# Designing a helical minibinder against chorismate mutase

Chorismate mutase converts chorismate to prephenate on the way to phenylalanine and tyrosine. Our target comes from Pseudomonadota, and its sequence may represent just one domain. The site is a stretch of helices and loops where many charged side chains surround a few nonpolar ones.

Target: MINAGEEVVSDVELTSLRQTIDELDEQLVILLARRFQVTEQVGRLKARQRWQAVDPEREARQRHRYLTLAGQHGLDQSLTLRIFRSIIDEVVRNHRAFIGE

The starting binder has 92 residues and three helices: SMSEKALEKMAEAADKLYEKYKDSGDEGFKQFMEELYDGRKETSDKLFDNFEEKIAKAETEEEKQAAIENYLKSDEKLLKAMREAIEKFLNQ

Every structure and every effect on binding here comes from prediction, and none from experiment. Each mutant is built on, and compared with, the best design so far, which we call the template.

## The first helix and its neighbors

What happens with S3Y and S44D? This mutant is expected to be a much weaker binder than the starting design. The binder's S44 hydrogen-bonds to the target's R85, and D44 makes a salt bridge instead, while Y3 only grazes the target. That sounds attractive, but the binder's D45 already pairs with R85, so a second acid may add little. The binder's E4 also loses its salt bridge to the target's R61.

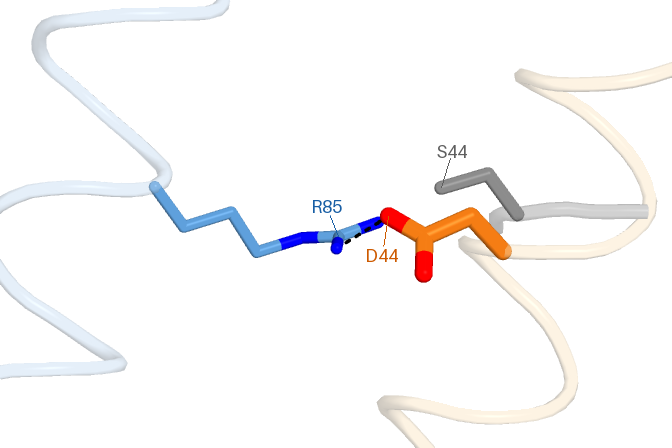
S44D beside the target's R85, with the old side chain gray, the new one orange and target residues blue. Each close-up shows one of several predicted models, with close polar atoms joined by dashes; the description keeps to bonds found in a majority of the models.

What about L7F with M82Q? A weaker binder is expected. The phenylalanine keeps the leucine's contacts with the target's E57 and R61 and adds A60. Q82 still meets the target's P56, though a polar amide probably suits that nonpolar ring less than methionine does. The starting design remains the template.

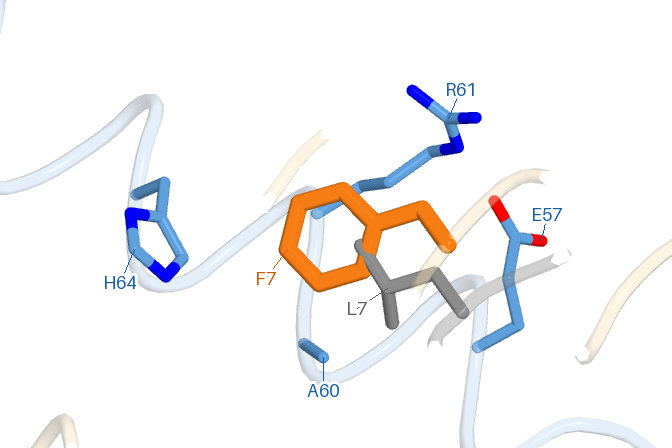
L7F with the target's E57, A60, R61 and H64.

## The middle helix and its surroundings

How does the design respond to L36E and F51V? It is expected to become a stronger binder. L36 only brushed the target's Q52 and F51 lay against its S78 and L81, yet neither replacement makes a steady contact. Instead the binder shifts: its E4 and L7 let go of the target's R61, its D26 forms a salt bridge with the target's R50, and its F29 settles against R50 and W51. Less bulk may permit a better seating, though we cannot credit either substitution alone. This mutant becomes the template.

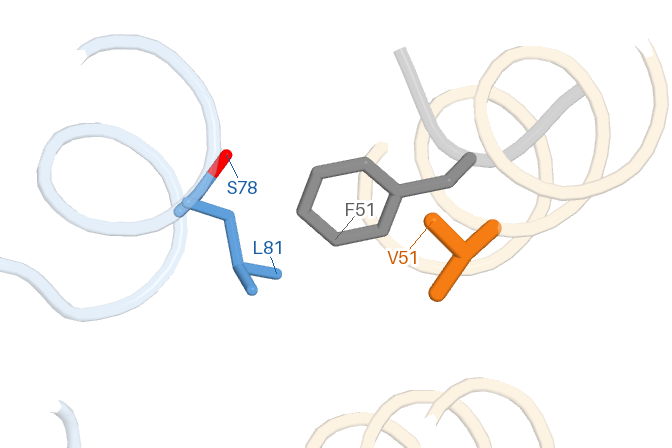
F51V with the target's S78 and L81.

Now, what do R40H and Y71I do? They are expected to give a much weaker binder. R40 sat near a like charge, the target's R63, whereas H40 rests on its P56. But I71 loses the tyrosine's contact with the target's L81, and the binder's D26 parts from R50. Any relief from repulsion seems to be outweighed.

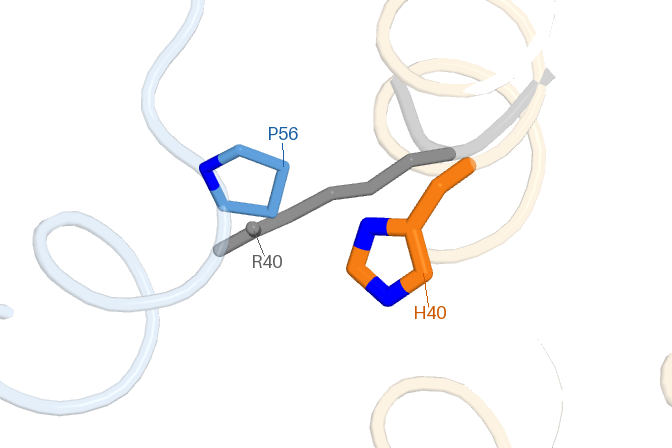
R40H near the target's P56, with the old binder overlaid on the new pose.

## The helix ends and the central face

Suppose we make S3Y and E4L? Here the expectation is a far weaker binder. Neither original residue touched the target steadily, and both replacements lie against its H64, but in a different binding pose. The new nonpolar patch may favor a poorer arrangement.

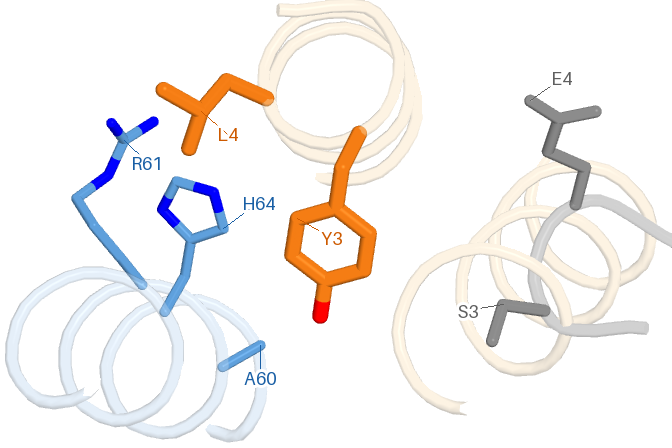
S3Y and E4L near the target's A60, R61 and H64, with the old binder overlaid on the new pose.

Where do E34Q and K80E take us? To what is expected to be a much weaker binder, with no reliable placement on the target. In the template, E34 touches the target's I99 and has a backbone hydrogen bond with its R96, while K80 pairs with its E57. Reversing that charge plausibly turns attraction into repulsion, although E34Q may contribute.

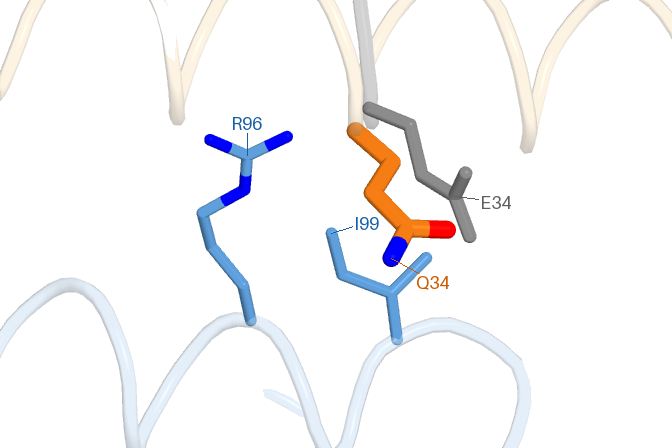
E34Q by the target's R96 and I99, with the mutant placed in the template's pose.

What if we introduce R40E and F48E? The mutant is expected to be a far weaker binder. E40 could complement the target's R63 but hardly reaches it. E48 gains a salt bridge to the target's R85 while giving up the phenylalanine's packing across L81, R82 and R85, and the binder slips away from R50. Arginines have long nonpolar stems, which an aromatic ring probably covers better than an acid can.

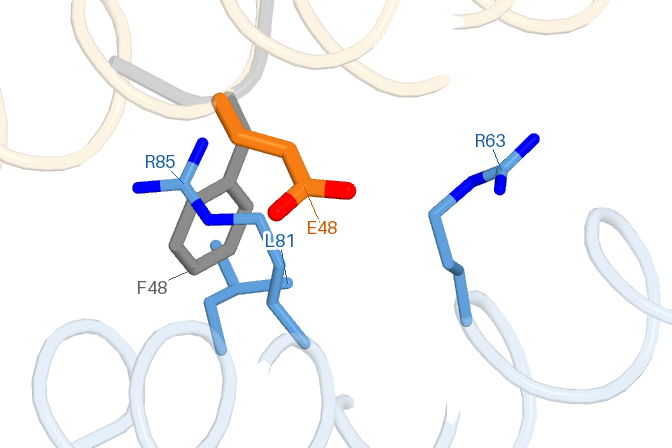
F48E with the target's R63, L81 and R85, the old binder overlaid on the new pose.

And Y18K together with S44D? Expect a much weaker binder. K18 finds the target's D55, where Y18 had no lasting partner, and D44 exchanges the serine's hydrogen bonds with the target's R85 for a salt bridge. Both ion pairs come with a shift that loses the grip on the target's R50.

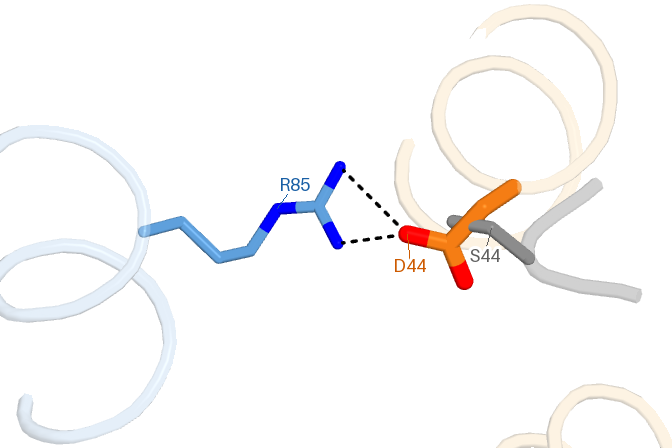
S44D and the target's R85, with the old binder overlaid on the new pose.

## The third helix

How do R40I and Y71L fare? This pair is expected to make a much weaker binder, and its position on the target is uncertain. Isoleucine removes the charge near the target's R63, and leucine replaces the ring that met its L81. These two positions have now changed together twice, so we cannot tell which matters more.

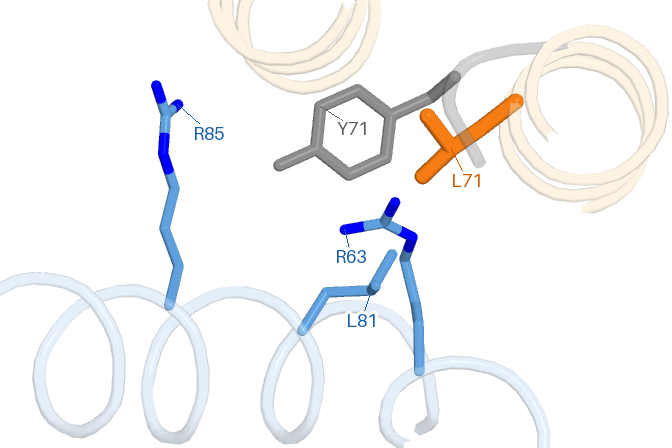
Y71L with the target's R63, L81 and R85.

What follows from Q65R and E69A? A far weaker binder is expected, without a dependable pose. Q65 hydrogen-bonded to the target's Q77, and E69 to its H64. Alanine cannot make such a side-chain bond, and arginine is longer than glutamine and charged, so both links are probably disturbed.

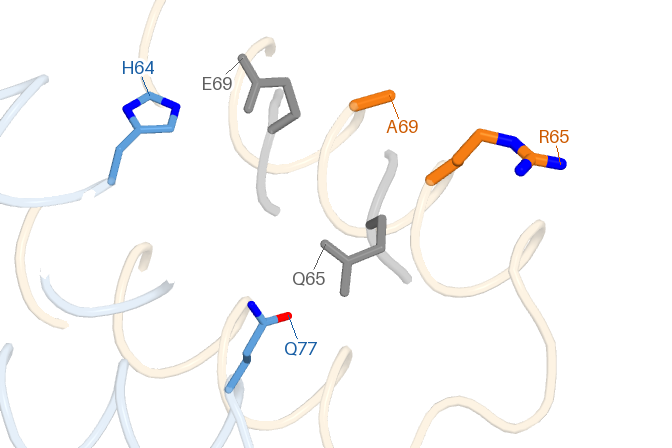
Q65R and E69A by the target's H64 and Q77, with the mutant placed in the template's pose.

Consider L79F and R83F: what do two aromatic rings do here? They are expected to produce a much weaker binder, which cannot be placed with confidence. L79 fitted against the target's P56 and E59, while R83 touched P56 and paired with E57. A ring may fit the leucine's space poorly, and it cannot replace the arginine's salt bridge.

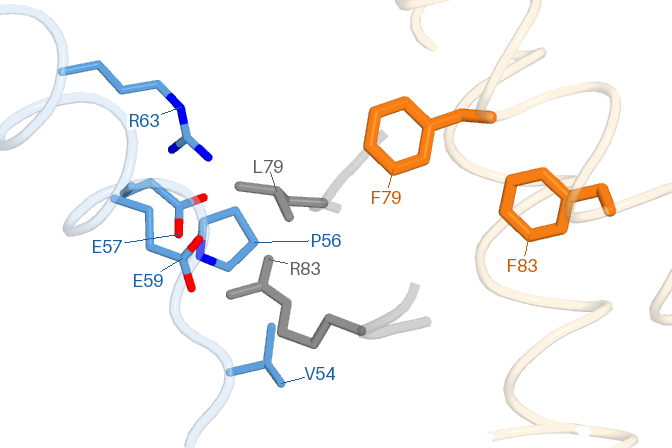
L79F and R83F by the target's V54, P56, E57, E59 and R63, with the mutant placed in the template's pose.

What of S1N with R83A? This too is expected to be a much weaker binder with no settled pose. S1 had no steady contact, so suspicion falls on R83A, which removes both the charge facing the target's E57 and the stem lying on its P56. That remains an inference, since both residues change.

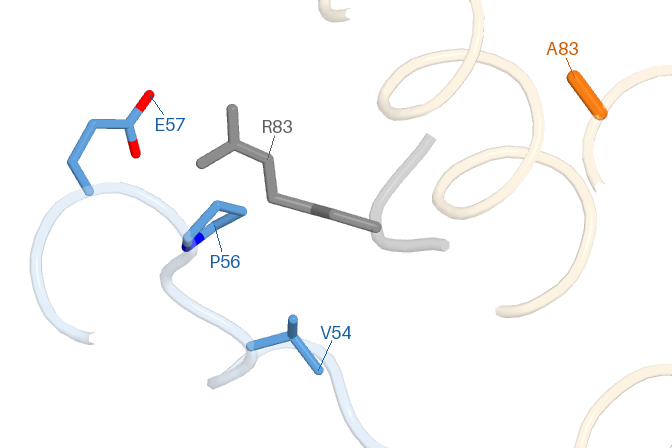
R83A by the target's V54, P56 and E57, with the mutant placed in the template's pose.

## The start of the middle helix and the helix ends

What do we get from F29Y and E34K? The mutant is expected to be a stronger binder. Y29 stays on the target's R50 but leaves W51. K34 keeps the backbone hydrogen bond with the target's R96 and the contact with I99, and now also lies along R96. The binder's Y37, R40 and L79 gain contacts with the target's H95, V92 and V54, respectively. Lysine beside arginine may look unpromising, but their stems can pack while the charges point apart. Whichever substitution is responsible, both enter the template.

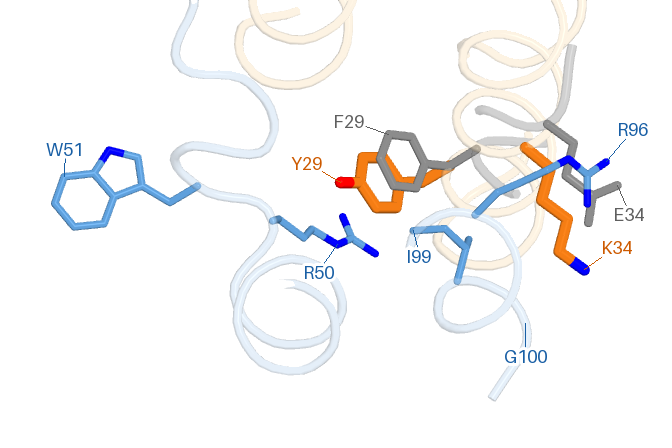
F29Y and E34K with the target's R50, W51, R96, I99 and G100.

How does this template take E8D and S44D? It is expected to turn into a much weaker binder. D8 gains a salt bridge to the target's R61, where E8 had no steady contact. D44 again trades hydrogen bonds for a salt bridge with R85, and also approaches the target's negative E59. The binder shifts and releases R50. S44D has now accompanied three different substitutions with the same result, which suggests, without proving, that neutral serine fits better.

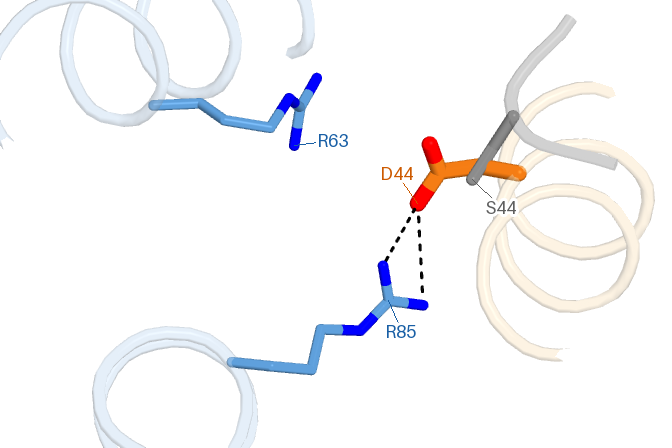
S44D with the target's R63 and R85, the old binder overlaid on the new pose.

And S3Y with E4L in this background? Once more, a far weaker binder is expected, this time with no trustworthy pose. Neither original residue holds the target, so lost contacts do not explain the result.

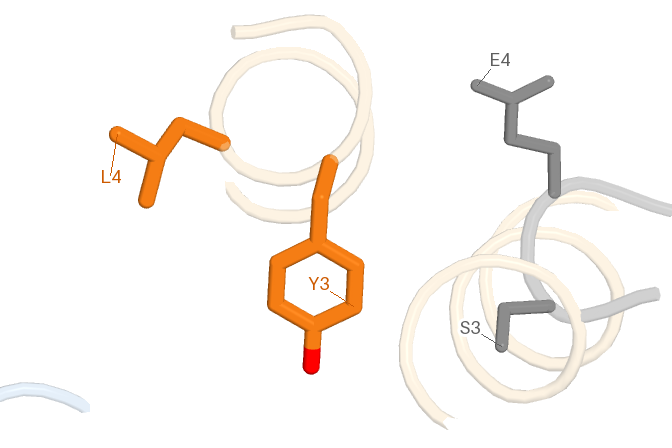
S3Y and E4L with the mutant placed in the template's pose and no target residue near enough to draw.

## Across the middle and third helices

What becomes of the design with Y37N and L72F? It is expected to be a much weaker binder, and its placement is unresolved. Y37 spanned the target's V92, H95, R96 and I99, a surface that small, polar asparagine is unlikely to cover. L72 nestled against the target's R63, H64 and L67, where phenylalanine may be too bulky.

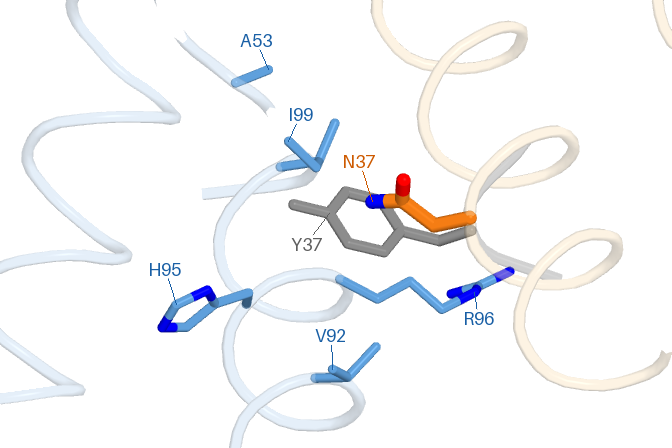
Y37N by the target's A53, V92, H95, R96 and I99, with the mutant placed in the template's pose.

What about D26E and R83K, which both preserve charge? They are expected to yield a much weaker binder. The salt bridges to the target's R50 and E57 survive, but K83 no longer touches P56, and the binder's K34, Y37 and R40 lose contacts with the target's R96, H95 and V92, respectively. Side-chain length and shape seem to matter as well as charge.

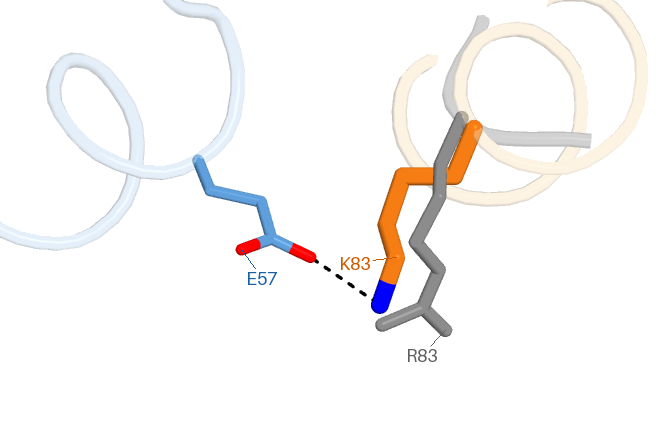
R83K and the target's E57, with the old binder overlaid on the new pose.

How about R40Y with R83A? We expect a far weaker binder. Y40 hydrogen-bonds to the target's R63, but gives up the arginine's salt bridge to E59 and its packing on V92. A83 makes no steady contact, and the binder slides off the target's R50. One new hydrogen bond apparently does not repay these losses.

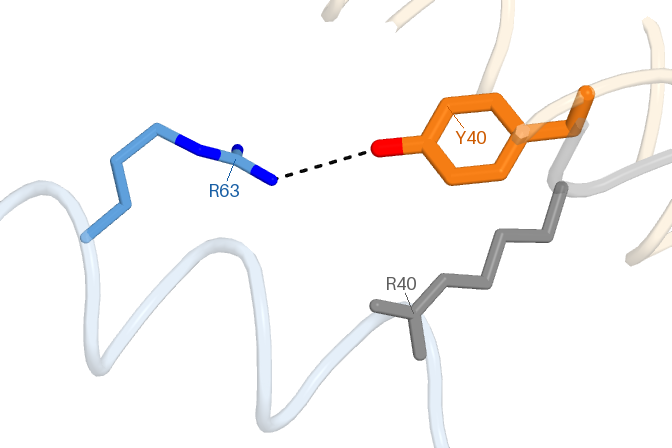
R40Y and the target's R63, with the old binder overlaid on the new pose.

What is the effect of V51Y and L79V? The result is expected to be a much weaker binder, in a different pose. Y51 presses on the target's L81, which valine only skimmed. V79 merely grazes the target's A60, whereas leucine reached V54, P56 and E59. Restored bulk at one position or lost reach at the other could unseat the binder.

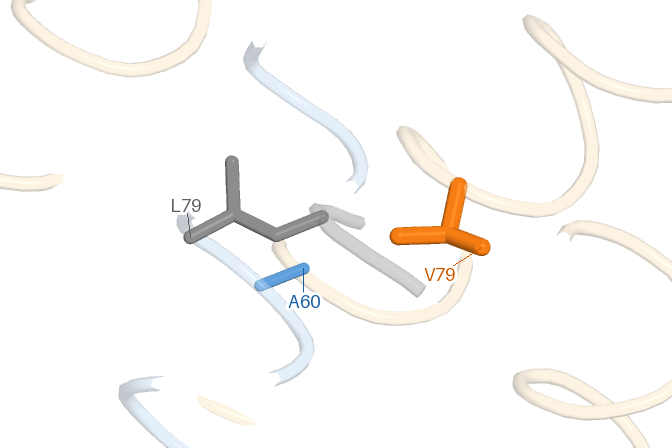
L79V and the target's A60, with the old binder overlaid on the new pose.

## What this target asks of a binder

The best design carries F29Y, E34K, L36E and F51V. It has a confidently modelled interface and is expected to be a much stronger binder than the starting design.

Its sequence is: SMSEKALEKMAEAADKLYEKYKDSGDEGYKQFMKEEYDGRKETSDKLFDNVEEKIAKAETEEEKQAAIENYLKSDEKLLKAMREAIEKFLNQ

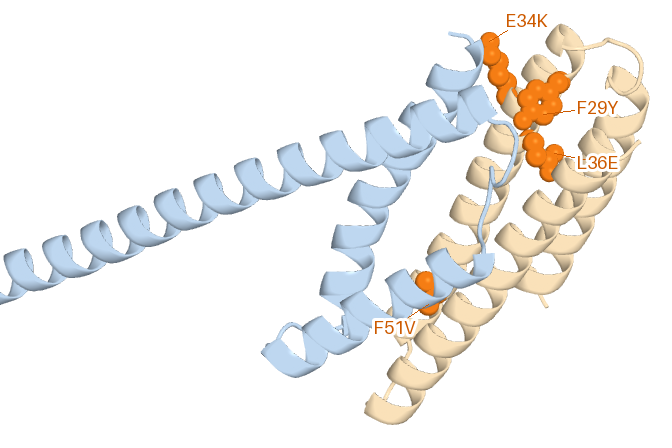
The whole final complex, with the target pale blue, the binder pale orange and side chains that differ from the start as orange spheres.

The predictions favor an interface carried by the binder's second and third helices. Aromatic rings suit the binder's Y29, Y37, F48 and Y71, which lie on the target's R50, its V92 to I99 patch, its R82 and R85, and its L81, respectively. Leucines suit binder positions 72 and 79, against the target's L67 and P56. The binder's K34 offers a long stem to the target's R96 and I99, and small valine is favored at binder position 51.

Around this packing, the binder's acidic D26, D38, D45, E52 and D75 meet the target's R50, R96, R85, R82 and R63, in that order. Its R40 and R83 combine packing with salt bridges to the target's E59 and E57, while its neutral S44 and Q65 hydrogen-bond to R85 and Q77.

Because substitutions came in pairs, the preferences at single positions are inferences. With that caution, the predictions argue against acids at binder positions 44, 48 and 80, replacing R40 or R83, adding nonpolar bulk at the start of the first helix, and accepting a new salt bridge at the cost of broad packing or the hold on the target's R50.